Client: The target is ribosome maturation factor RimM from Xylella fastidiosa: MKDNERRILLGRVVGGFGLRGEIKIESWTEPRDAIFRYQPWLLRSPTGTESMLNGARGYETGKRLIATFPGINDRNGVEAICGTEIYVPRSALPPPHPDEYYWVDLEGLQVHTLEGVVLGSVSHLFSNGANDVIVIHGERERLIPFVQPDYVKSVDFEAERIVVDWDPEF

The starting nanobody is: QLQLVESGGGLVQAGGSMRLSCAASGTISAYVMGWHRQAPGKQRELVAKIVRGRTYYDDSVKGRFTISRDNTKNTVYLQMNSLKVEDTAVYYCAASRLYIVSPTYWGQGTQVTVSS

Consultant: Every structure and effect on binding here is a computed prediction, presumably a fair guess, but not a measurement.

Client: Numbering each chain sequentially, what do S102G and P103R in the binder's CDR3 do?

Consultant: This mutant ranks lower than the start. Binder Gly102 trades serine's packing on target Glu100 for a backbone hydrogen bond to target Gln148. Unlike the proline, Arg103 engages target Glu100 and the Pro98 backbone. Elsewhere, binder Thr27 and His36 lose hydrogen bonds, which may outweigh those gains.

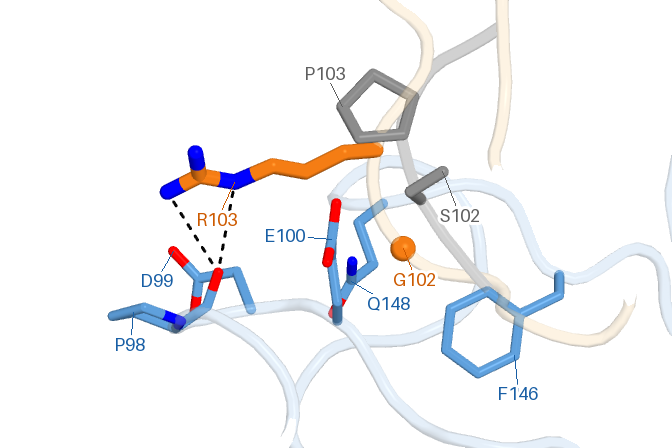
S102G and P103R near target Pro98, Glu100 and Gln148, with old side chains gray, new ones orange and target residues blue. In every panel, a dashed line is a polar contact in that particular model; the text goes by what most predictions agree on, which may be fewer bonds.

Client: And S102G alone?

Consultant: It is predicted to improve binding and becomes the best design so far. Glycine only grazes target Glu100 and Asp132, so contacts don't explain the gain; perhaps the loop settles more easily. The comparison suggests that P103R was the burden in the previous mutant.

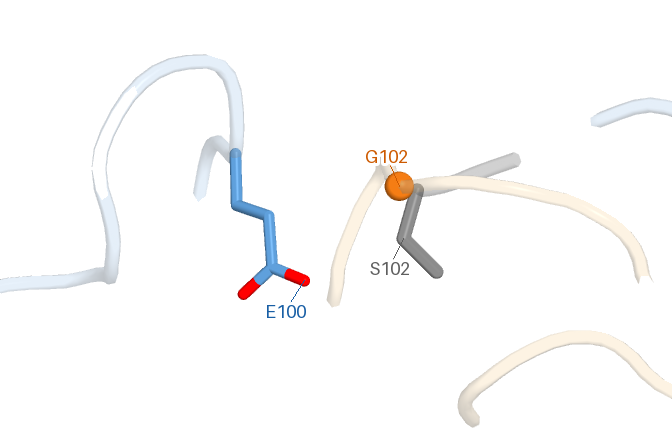
S102G beside target Glu100.

Client: Keeping Gly102, what about L98I and P103R in CDR3?

Consultant: The pair is expected to hurt. Binder Leu98 lies against target Trp28 and Trp103, whereas isoleucine keeps only Trp28. Arg103 rests on target Glu100, but binder Thr27 again loses its hydrogen bond to target Glu30.

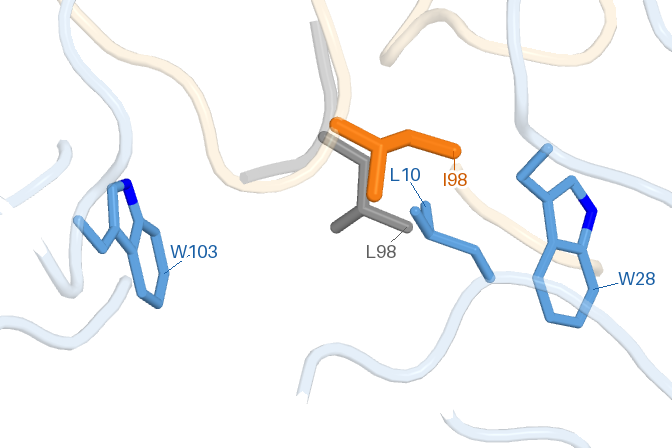
L98I with target Leu10, Trp28 and Trp103.

Client: How does A94S, at the base of CDR3, fare?

Consultant: It ranks about the same and is not kept. The new hydroxyl hydrogen-bonds to the backbone of target Gly129, which alanine hardly reaches. That bond may merely repay the cost of taking the hydroxyl out of water.

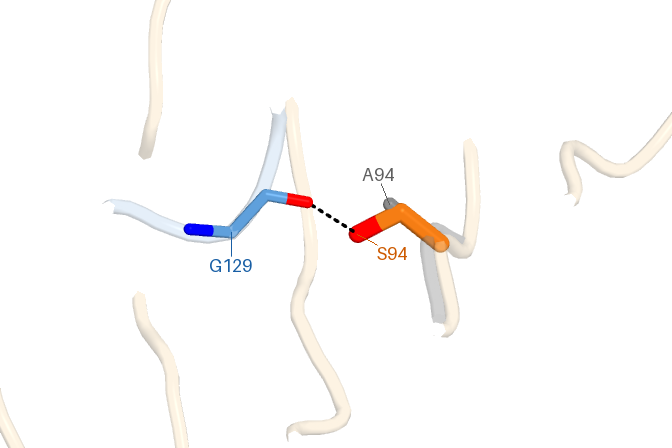
A94S beside target Gly129.

Client: What about A30I in CDR1, K49I in CDR2 and I100V in CDR3?

Consultant: Together they are predicted to impair binding. Binder Ile49 cannot make lysine's hydrogen bond to the target Ser127 backbone. Ile30 keeps target Thr29 and Glu30 but loses Trp28, while Val100 still meets target Glu100 and Tyr102. The losses may matter, though no mutation is isolated.

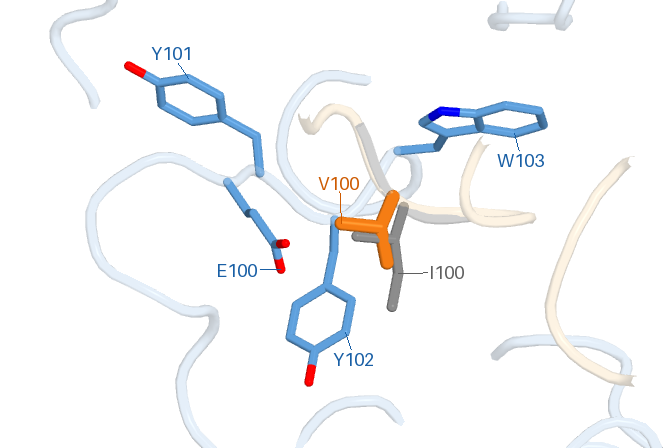
I100V with target Glu100, Tyr101, Tyr102 and Trp103.

Client: And S96K with I100T, both in CDR3?

Consultant: This mutant ranks slightly higher, and both mutations carry forward. Binder Lys96 replaces serine's hydrogen bond to target Ser127 with a salt bridge to target Asp132. Thr100 lies against target Tyr101 and Tyr102, and its backbone hydrogen-bonds to target Trp103. Charge pairing, a better seated backbone or both could supply the small gain.

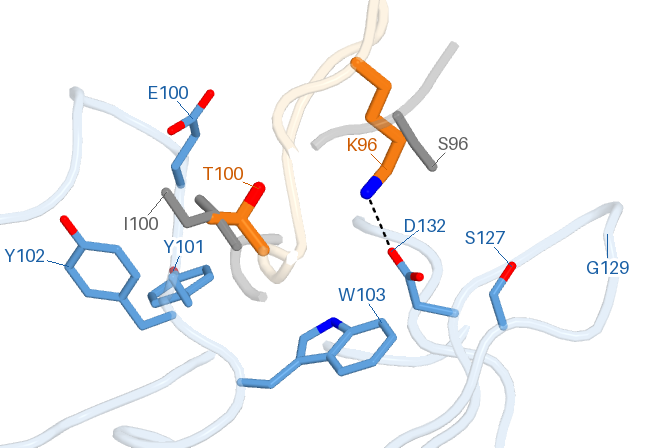
S96K and I100T with target Tyr101, Tyr102, Trp103, Ser127 and Asp132.

Client: What happens with V32E in CDR1, plus K96L and T100R?

Consultant: They are expected to hurt badly, and the binder can no longer be placed reliably. Leucine cannot keep the salt bridge to target Asp132, and arginine may crowd threonine's site. Glu32 adds charge where valine had no lasting contact. These are inferences from the old contacts only.

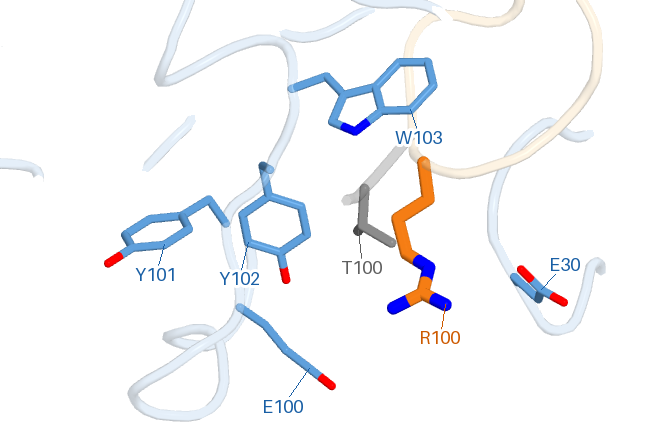
T100R with target Glu30, Glu100, Tyr101, Tyr102 and Trp103.

Client: How about K96R, R97K and T100I?

Consultant: That combination ranks lower. Binder Arg96 still pairs with target Asp132. However, binder Arg97 forms salt bridges with target Glu30 and Glu100 and a hydrogen bond to His97, and lysine retains only the Glu30 bridge. Ile100 also gives up the backbone bond to target Trp103, so the blame can't be assigned to one position.

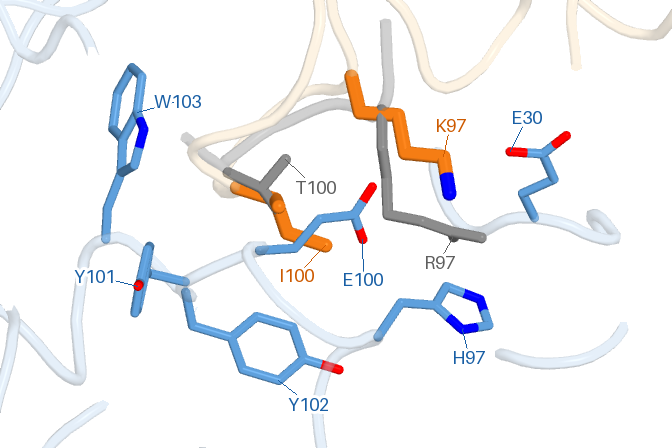
R97K and T100I with target Glu30, His97, Glu100 and Trp103.

Client: What do R97S, Y99F and G102N do in CDR3?

Consultant: They are predicted to impair binding severely, leaving the binder's placement uncertain. Serine cannot form Arg97's salt bridges. Phenylalanine removes the hydroxyl from binder Tyr99, which hydrogen-bonds to the target Leu9 backbone, and asparagine adds bulk where glycine was favored over serine. Any of these could contribute.

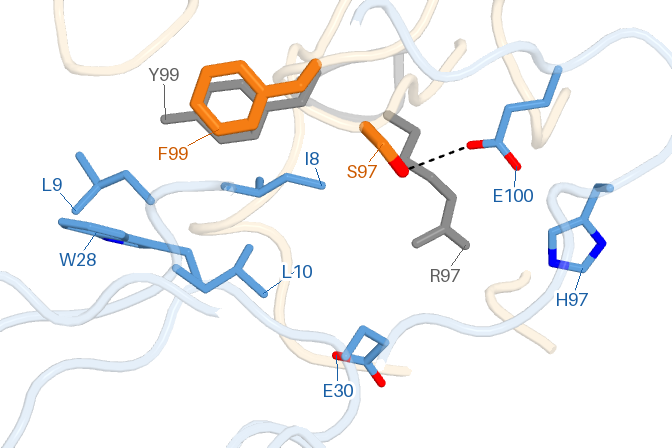
R97S and Y99F with target Ile8, Leu9, Leu10, Glu30 and Glu100.

Client: And Y99R by itself?

Consultant: It ranks far lower, again with no trustworthy bound structure, and here a single mutation is responsible. Binder Tyr99 nestles against target Ile8, Leu9 and Leu10 and pairs backbones with target Trp103. A flexible, charged arginine probably suits that greasy patch poorly.

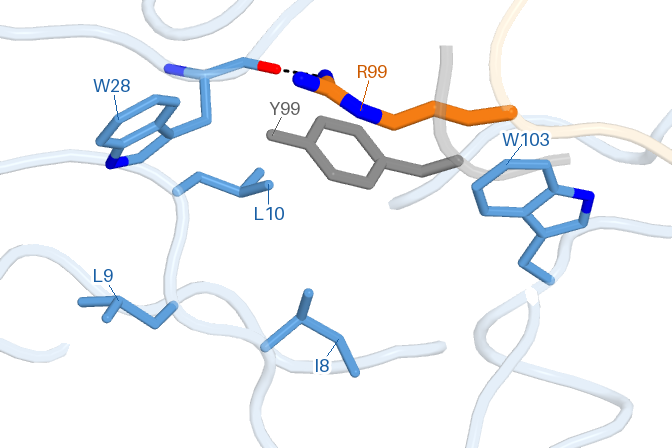
Y99R with target Ile8, Leu9, Leu10, Trp28 and Trp103.

Client: What about A30G, L98I and T100I?

Consultant: These are expected to hurt slightly. Binder position 30 makes little contact either way, and Ile98 stays on target Trp28. Ile100 again lacks the backbone bond to target Trp103, while binder Thr27 and Tyr31 lose hydrogen bonds to target Glu30, which may explain the dip.

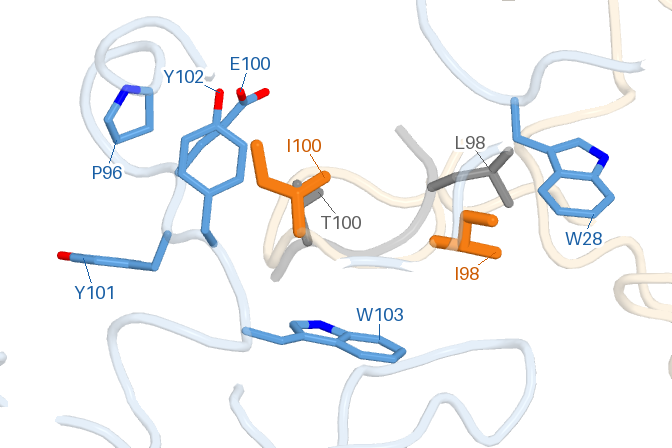
L98I and T100I with target Trp28, Glu100, Tyr101, Tyr102 and Trp103.

Client: How does R52I in CDR2 fare with G102S?

Consultant: The mutant ranks far lower. Binder Ile52 touches target Trp28 as arginine did, while Ser102 regains target Glu100 and adds a backbone bond to Asp132, so local contacts don't explain the drop. Undoing the favorable glycine may contribute, as may the loss of CDR1's hydrogen bonds to target Glu30.

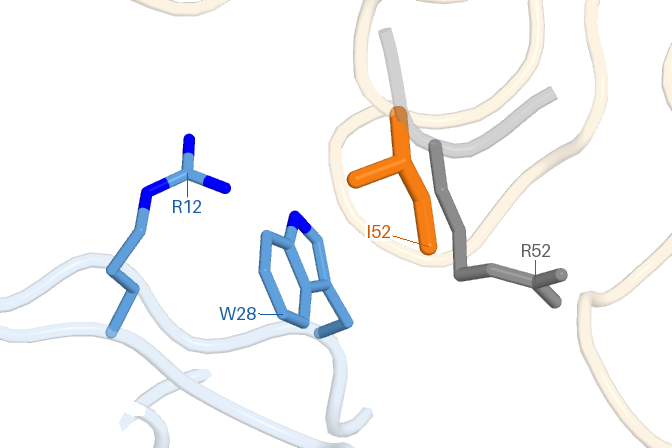
R52I near target Arg12 and Trp28, with the old binder laid onto the new pose.

Client: And R97K, L98I and P103R together?

Consultant: They are predicted to improve binding greatly, and all are kept. Binder Ile98 touches target Leu10 as well as Trp28. Where Pro103 met target Asp99, Arg103 lies along target His97 and Glu100 and hydrogen-bonds to the Pro98 backbone. Lys97 gives up arginine's salt bridges.

Each mutation also appears in a mutant that ranks lower, so context seems decisive. One reading is that binder Arg97 and Arg103 compete for the target's His97 and Glu100, and lysine makes room. But the earlier Arg103 mutants also lack Lys96 and Thr100, so that remains an inference.

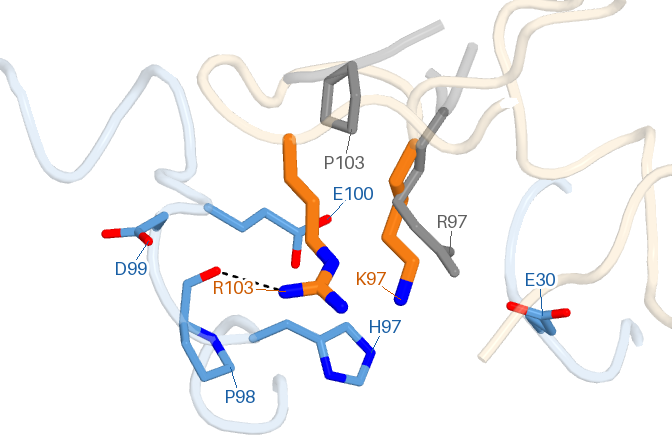
R97K and P103R with target Glu30, His97, Pro98, Asp99 and Glu100.

Client: From there, what do A30H in CDR1 and V101T in CDR3 do?

Consultant: They are expected to hurt a great deal. Binder Thr101 keeps valine's contacts with target Tyr101, Trp103, Leu125 and Phe146 and adds a hydrogen bond to Asp132, but burying a hydroxyl among mostly hydrophobic neighbors may be costly. His30 shifts from target Thr29 and Glu30 to Trp28, and binder Tyr31 loses its bond to target Glu30. Either mutation could be responsible.

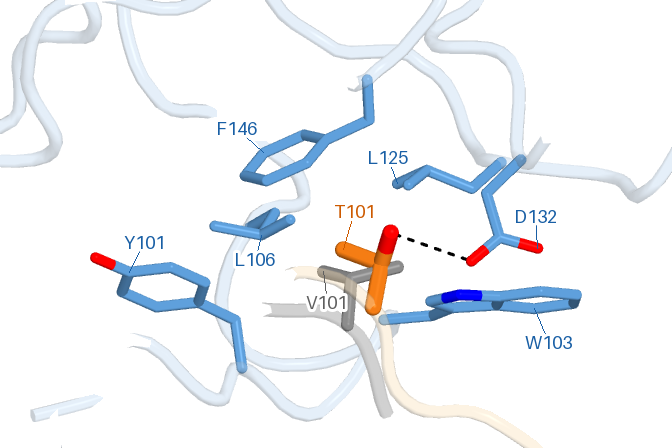
V101T with target Tyr101, Trp103, Leu125, Asp132 and Phe146.

Client: Which design comes out best overall?

Consultant: The one carrying S96K, R97K, L98I, I100T, S102G and P103R, which ranks far higher than the start and has a confidently predicted interface: QLQLVESGGGLVQAGGSMRLSCAASGTISAYVMGWHRQAPGKQRELVAKIVRGRTYYDDSVKGRFTISRDNTKNTVYLQMNSLKVEDTAVYYCAAKKIYTVGRTYWGQGTQVTVSS

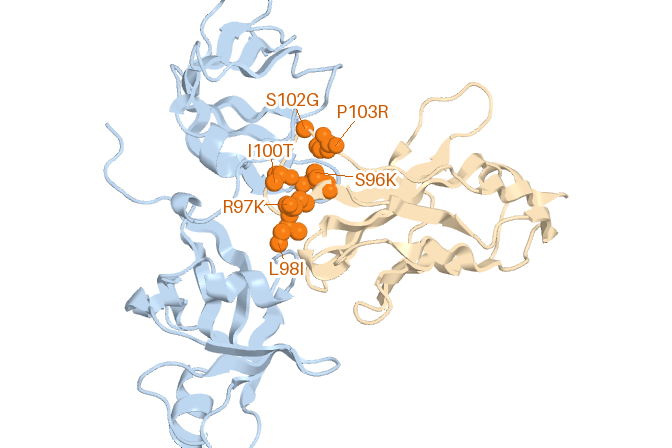
The final complex, with the target pale blue, the binder pale orange and side chains that differ from the start as orange spheres.

Client: So what does this target want from a binder?

Consultant: The predictions favor a CDR3 that pairs its backbone with target Tyr101 and Trp103 and fills the hydrophobic patches alongside. That means binder Tyr99 against target Ile8 and Leu9, aliphatic Ile98 on target Leu10 and Trp28, and nonpolar Val101 by target Leu125 and Phe146.

Around that core, they favor glycine at binder position 102, Lys96 facing target Asp132 together with Thr100, and Arg103 on the target's acidic loop in the company of Lys97 and Ile98. In CDR1, Thr27 and Tyr31 hydrogen-bond to target Glu30, with a small alanine at position 30.

They disfavor arginine at binder position 99, and Arg103 added while Arg97 remains. Less certainly, since these mutations come in groups, they argue against a polar residue at 101, bulky residues at 30 and losing the positive charge at 96.